The starting design is a nanobody that lies against a largely helical Hpt domain-containing protein from Ruthenibacterium. Every structure and outcome here is computed, and no affinity has been measured.

Target: MNEPEFFSQLKAVDIDIDTALERFMGNQGLYVRFLLQLPEMLDFEAMRQSLEAQDQEAFYHQIHTLKGTAANLGVSAVSDCAHAILAELRTGGFRNMKKLQELLKEIETESERVVDTIHYCKGA

Starting nanobody: QVQLVESGGGLVQAGGSLRLSCAASGRISRVNVVGWFRQAPGKEREFVAAIHWSRDFTYYADSVKGRFTISRDNAKNTVYLQMNSLKPEDTAVYYCAATSLLLIGLLPDDYDYWGQGTQVTVSS

Folding the sequences together gives this model.
């Protein structure tokens, strides 16, 4: 798949390409290279383990890292959900486990949409 | 908290070499990327090179590619910048920077921790 078609597919899943490219100084090739590395960086099993253990230090760090990385790549759906988890942790810790679990599941679902799009584009 | 301390700066003639070191201490398990920026008088801080702490990912600014090599020694918690074929335009304060983000960032605001800087002066 050529780059214009690739970017069109990413916009279809609500990736904010214009904002992301500003952070990569307009270097489209570099942006694509890092975006294609995204599937290797998503370790939801580790995040679930930290959440179930209520390990605030580990879980907060994992979500903060994911939020920042997703924001830099323009994956707003993921970064916004991660932000909501961090806000919940700051105000209530693990008191509302159901909300935290639901937000993490939403992040996983949205991340799967992006990962599937990346894989489709690599195979097309 | 992560502390970064640069060393190895100095005065060198054009065509010469210098090796910068960046020693990291503190909560370094949170660091995923370490990089070098530089700031010449009257200019903005600009990206030079960066390396991922645990993966074989490096990236170089076009202006230094082929002349500079970034490397790491995880046992010493240290990152190195080998600068060869130095030019007067490489004259700047060189800063070590670190981030918890999973990808190499090209902008100063992508980095959470900064060293004090070390002066590199290349005379003609």
């Amino acid at each position: 798949m050529n780059e214009p078609e690739f970017f069109s597919q990413l916009k279809a899943v609500d990736i904010d390409i214009d904002t992301a490219l500003e952070r990569f100084m307009g270097n489209q090739g570099l942006y694509v290279r890092f975006l294609l590395q995204l599937p290797e960086m998503l370790d939801f099993e580790a995040m679930r383990q930290s959440l179930e253990a209520q390990d605030q230090e580990a879980f907060y760090h994992q979500i903060h890292t994911l939020k920042g990385t997703a924001a830099n790549l323009g994956v707003s759906a993921v970064s916004d959900c991660a932000h909501a988890i961090l806000a919940e942790l700051r105000t209530g810790g693990f008191r509302n486990m159901k909300k935290l679990q639901e937000l993490l599941k939403e992040i996983e679902t949205e991340s799967e949409r992006v990962v599937d799009t990346i894989h489709y584009c690599k195979g097309a | 908290q992560v502390q970064l301390v640069e060393s190895g700066g100095g005065l060198v003639q054009a065509g010469g070499s210098l090796r910068l070191s960046c020693a990291a201490s503190g909560r370094i398990s949170r660091v995923n990327v370490v990089g070098w920026f530089r700031q010449a008088p009257g200019k903005e801080r600009e990206f030079v090179a960066a390396i991922h702490w645990s993966r074989d990912f490096t990236y170089y600014a076009d202006s230094v590619k082929g002349r500079f090599t970034i490397s790491r020694d995880n046992a010493k918690n240290t990152v190195y910048l080998q600068m060869n074929s130095l030019k007067p335009e490489d004259t700047a304060v060189y800063y070590c920077a670190a981030t918890s983000l999973l990808l190499i960032g090209l902008l100063p605001d992508d980095y959470d921790y900064w060293g004090q800087g070390t002066q590199v002066t290349v005379s003609s």

Numbering is sequential along each chain, not by an antibody scheme. The binder's CDR3 lays a hydrophobic stretch, L101 to I104 plus L106, over target residues including F24, F34, M41, G68 and L73, while its D109 and D110 form salt bridges with target R23. CDR1 reaches target E57 and H61, and CDR2 meets target N27, L30 and Q37. All swaps are in the binder, each made on the best design so far.

## Step 1: L103W/L106I

L103 sits among target F34, M41, T69 and L73, and L106 rests on target F24. The pair is predicted to be strongly deleterious. The binder no longer has a reliably modelled position. Tryptophan may be too bulky here, but its effect cannot be separated from that of L106I.

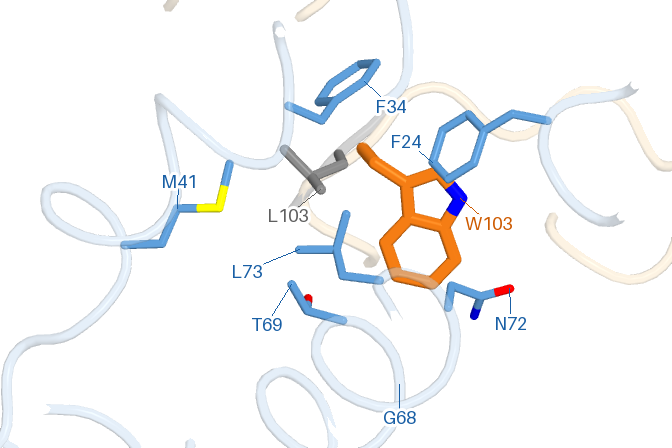
L103W near target F34, M41, T69 and L73, with the old side chain gray, the new one orange and the target's residues blue. The close-ups each come from a single predicted structure, whose polar contacts are dashed; a bond that most other predictions lack is treated as absent in the text.

## Step 2: R27K/D110L

R27 forms a salt bridge with target E57; D110 forms one with target R23 and hydrogen-bonds to N72. The predicted effect is neutral, and neither swap is kept. K27 has no lasting contact, and L110 simply leans on R23. These salt bridges may be dispensable, or new contacts, such as binder R55's hydrogen bond to the target M41 backbone, may compensate.

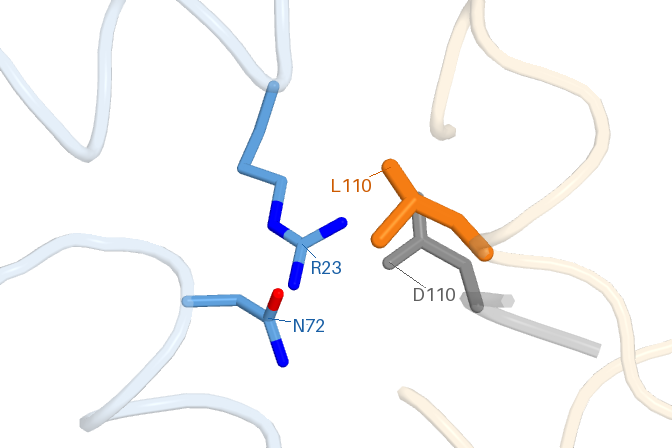
D110L beside target R23 and N72.

## Step 3: S100D/L107R

S100 only grazes target H61, H64 and T65, and L107 lies against target R23. Together the swaps are predicted to be beneficial, and both carry forward. D100 hydrogen-bonds to T65, while R107 extends to target M25 as well as R23. A carboxylate suits a threonine hydroxyl, but either swap could account for the gain.

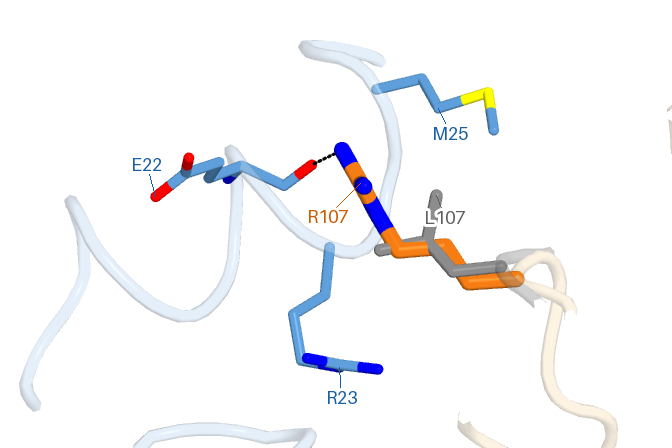
L107R with target E22, R23 and M25.

## Step 4: L101I

L101 covers target G68. This swap is predicted to be deleterious and is dropped. I101 still covers G68, but binder D109 loses its salt bridge to R23 and D110 its hydrogen bond to N72, as other contacts form. The different side-chain shape may shift the loop.

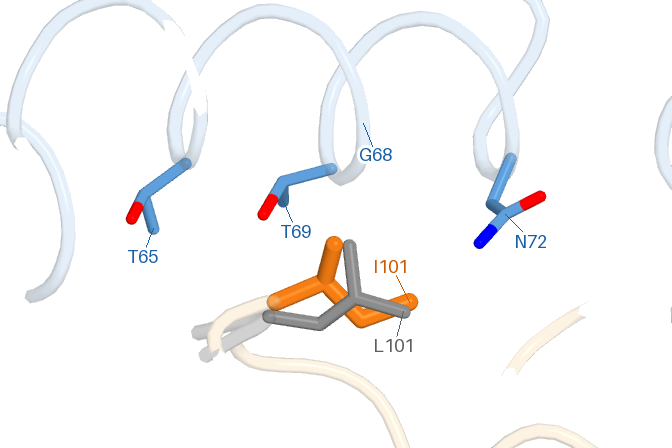
L101I with target T65, G68, T69 and N72.

## Step 5: L103A/L106I

L103 occupies the patch around target F34 and M41, and L106 now touches target F24 and L30. The prediction is deleterious, with no dependable placement of the binder. Alanine may leave the patch underfilled, but L106I, shared with step 1, could explain both results.

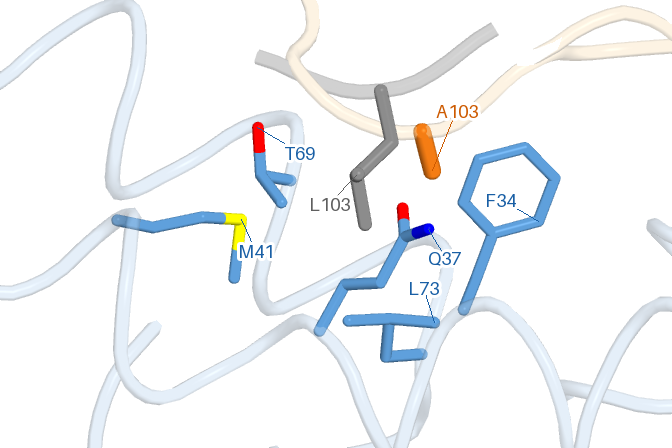
L103A facing target F34, M41, T69 and L73.

## Step 6: G105A

G105 makes no lasting contact with the target. Adding a methyl group is predicted to be neutral, so glycine stays. A105 brushes target N72, and binder D109 loses its salt bridge. There seems to be room for alanine, but little for it to grip.

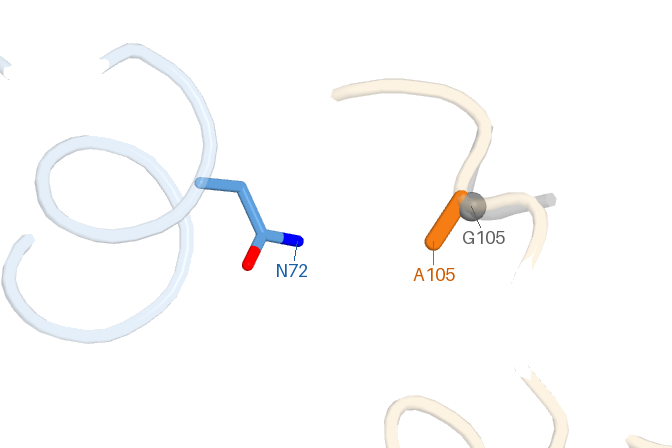
G105A near target N72.

## Step 7: L103V/G105A

L103 still contacts target F34, M41, T69 and L73, while G105 has no steady partner. This combination is predicted to be beneficial and becomes the best design so far. V103 keeps F34, M41 and L73 and trades T69 for F24; A105 makes no lasting contact. Since G105A alone was neutral, valine is the likelier cause, perhaps because a shorter hydrophobic side chain seats the loop better.

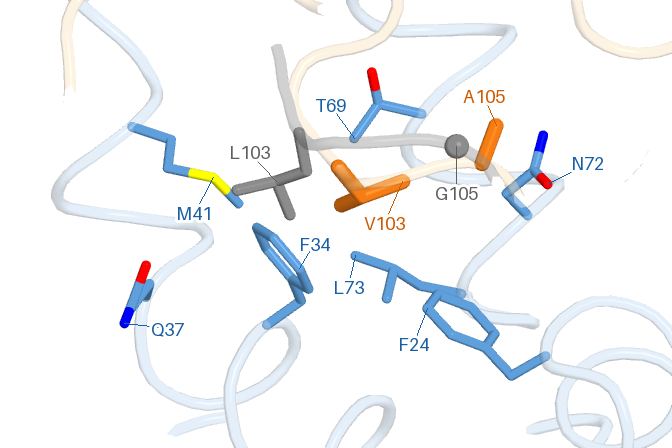
L103V/G105A with target F24, F34, M41, N72 and L73.

## Step 8: L102I/D110T

L102 lies against target M41, T65 and T69, with a backbone hydrogen bond to T69. D110 pairs with target R23. The swaps are predicted to be strongly deleterious and are discarded. I102 loses T65, T110 loses the salt bridge, and binder V103 leaves F24. Step 2 tolerated losing that bridge, which casts suspicion on isoleucine's shape, though neither swap is isolated.

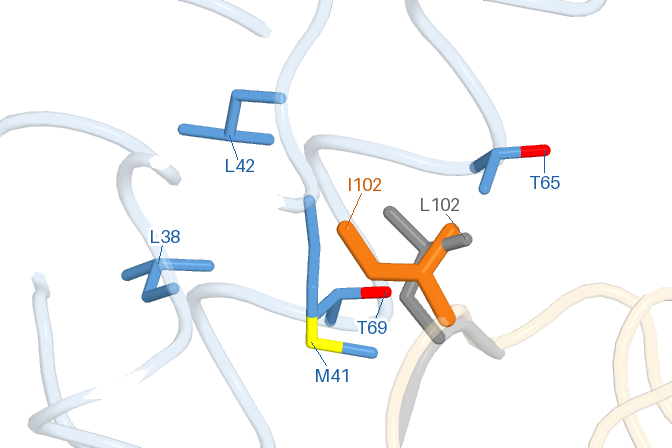
L102I among target L38, M41, T65 and T69.

## Step 9: R30I

R30 forms a salt bridge with target E57 and rests against H61. The swap is predicted to be beneficial and is retained. I30 keeps only the H61 contact. A compact nonpolar side chain may suit the histidine ring, and an exposed salt bridge may add little, especially with binder R27 also available to E57.

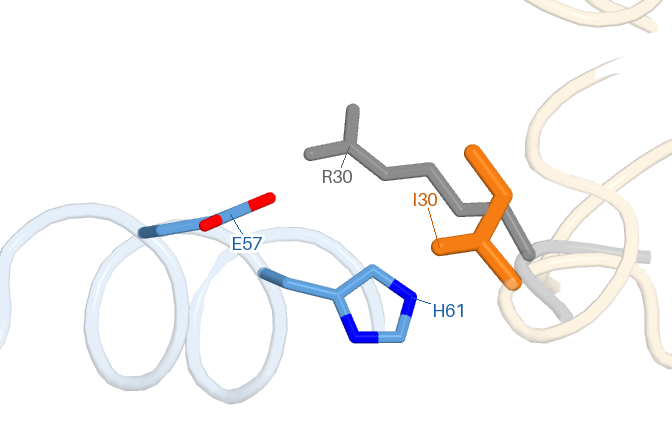
R30I beside target E57 and H61.

## Step 10: L101V

L101 sits over target G68. Shortening it is predicted to be beneficial, and V101 joins the best design so far. The contacts are unchanged and do not explain the gain. Glycine leaves the helix backbone exposed, and valine may fit that surface more closely than the larger leucine or isoleucine.

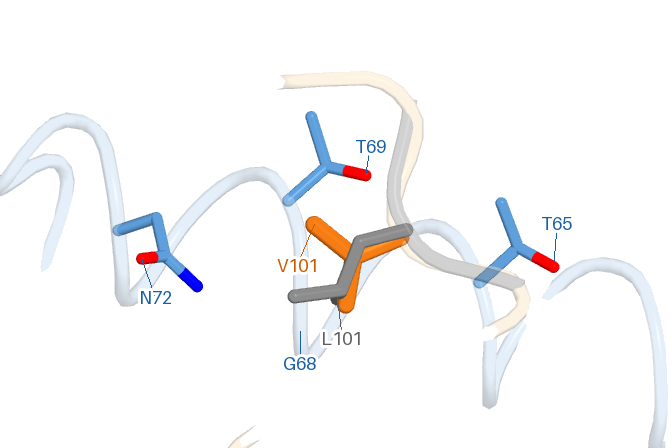
L101V with target T65, G68, T69 and N72.

## Step 11: A105S

A105 now skims target N72. Serine is predicted to be deleterious, so alanine remains. S105 skims N72 too, without a hydrogen bond to it. The contacts offer no clear cause, though a hydroxyl partly shielded from water could be costly.

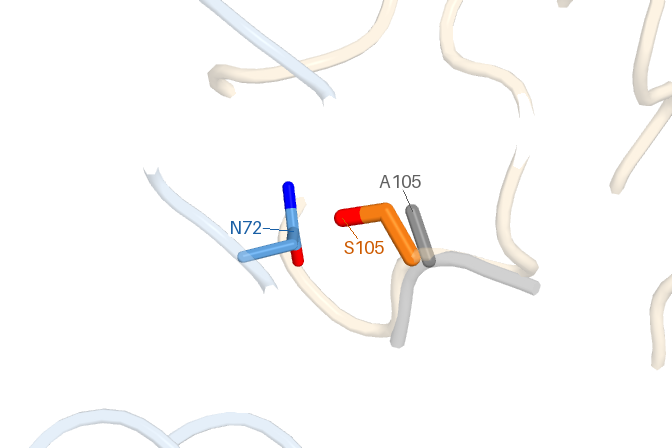
A105S near target N72.

## Step 12: V101N

V101 rests on target G68. The predicted effect is deleterious, and valine stays. N101 keeps that contact and hydrogen-bonds to the target T69 backbone, while binder D110 loses its bond to N72. The new bond may not repay the cost of pulling an amide out of water.

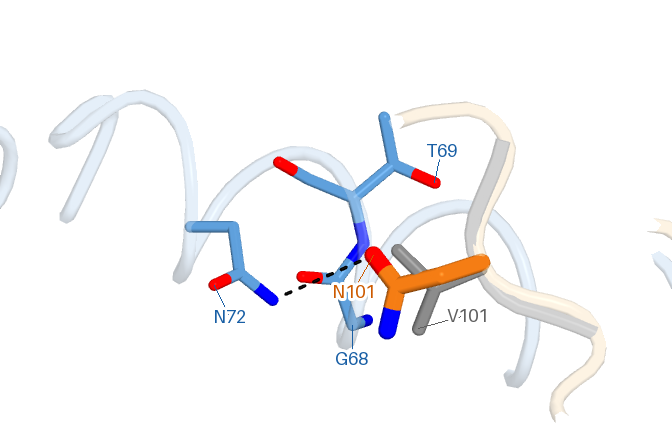
V101N with target G68, T69 and N72.

## Step 13: I104Q

I104 lies against the ring of target F34. Glutamine is predicted to be strongly deleterious and is not kept. The model no longer settles on a convincing complex. A flexible polar side chain is probably a poor substitute on this aromatic surface.

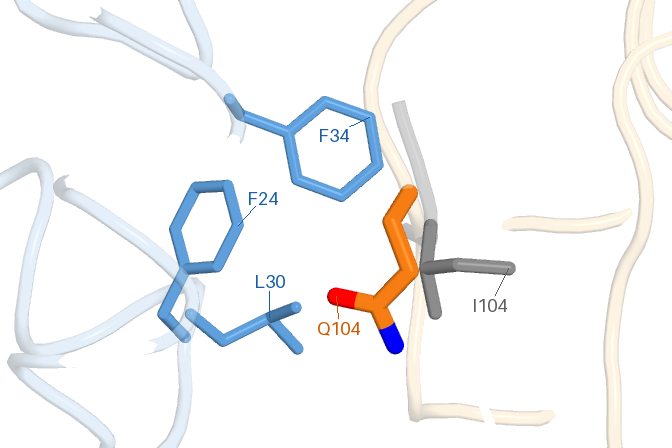
I104Q near target F24, L30 and F34.

## Step 14: Y59K

Y59, in CDR2, hydrogen-bonds to target N27 and lies against N27 and L30. This swap, too, is predicted to be strongly deleterious, and tyrosine stays. The binder's placement becomes uncertain. Lysine can donate hydrogen bonds, but likely cannot replace a broad ring against L30.

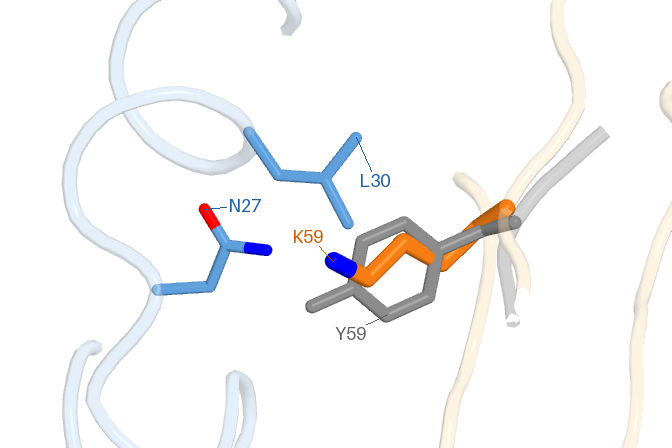
Y59K beside target N27 and L30.

## Step 15: I104T/D110N

I104 contacts target F34, and D110 engages target R23 and N72. The pair is predicted to be strongly deleterious and is set aside. T104 only grazes F24, F34 and N72, N110 loses the salt bridge, and binder Y59 loses its bond to N27. Weaker hydrophobic contact at 104 would agree with step 13, but D110N may contribute.

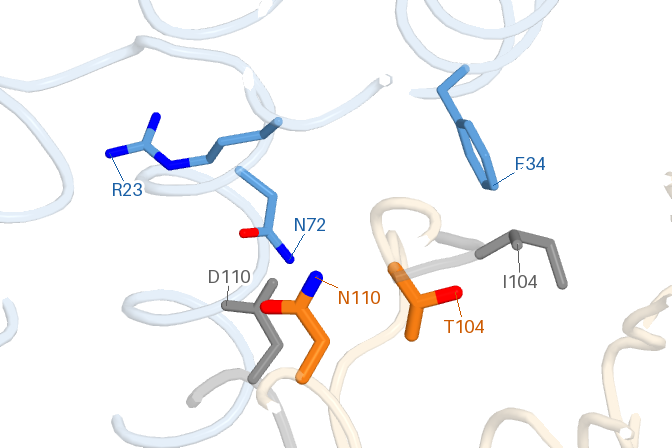
I104T/D110N with target R23, F34 and N72.

## What the target wants

The best design overall comes from step 10 and carries R30I/S100D/L101V/L103V/G105A/L107R. It is predicted to be far better than the start, with a confidently modelled interface.

Final nanobody: QVQLVESGGGLVQAGGSLRLSCAASGRISIVNVVGWFRQAPGKEREFVAAIHWSRDFTYYADSVKGRFTISRDNAKNTVYLQMNSLKPEDTAVYYCAATDVLVIALRPDDYDYWGQGTQVTVSS

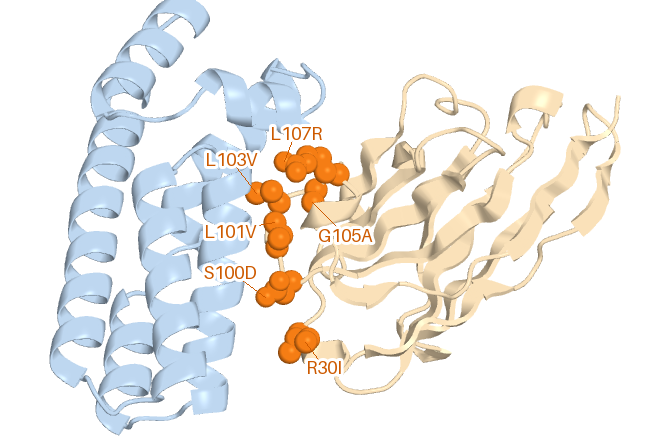
The final complex, with the target pale blue, the binder pale orange and side chains that differ from the start as orange spheres.

The predictions favor a closely fitted hydrophobic CDR3: valine at 101 over target G68, leucine at 102 against M41 and T65, valine at 103 among F24, F34, M41 and L73, isoleucine at 104 on F34, and leucine at 106 on F24. Around this core, they favor binder Y59 against target N27 and L30, and nonpolar I30 against H61. Binder D100, hydrogen-bonded to target H64 and T65, and R107 are supported only as a pair, and R107 sits near the like charge of target R23. Binder R27 and D110 retain salt bridges, though neither is shown to be essential.

The predictions argue against the polar swaps tried at 101, 104 and 105, isoleucine at 101, and lysine at 59. Tryptophan or alanine at 103, and isoleucine at 102 or 106, are suspect but were tried only in pairs. Overall, they favor nonpolar side chains of the right size over additional polar contacts in the core.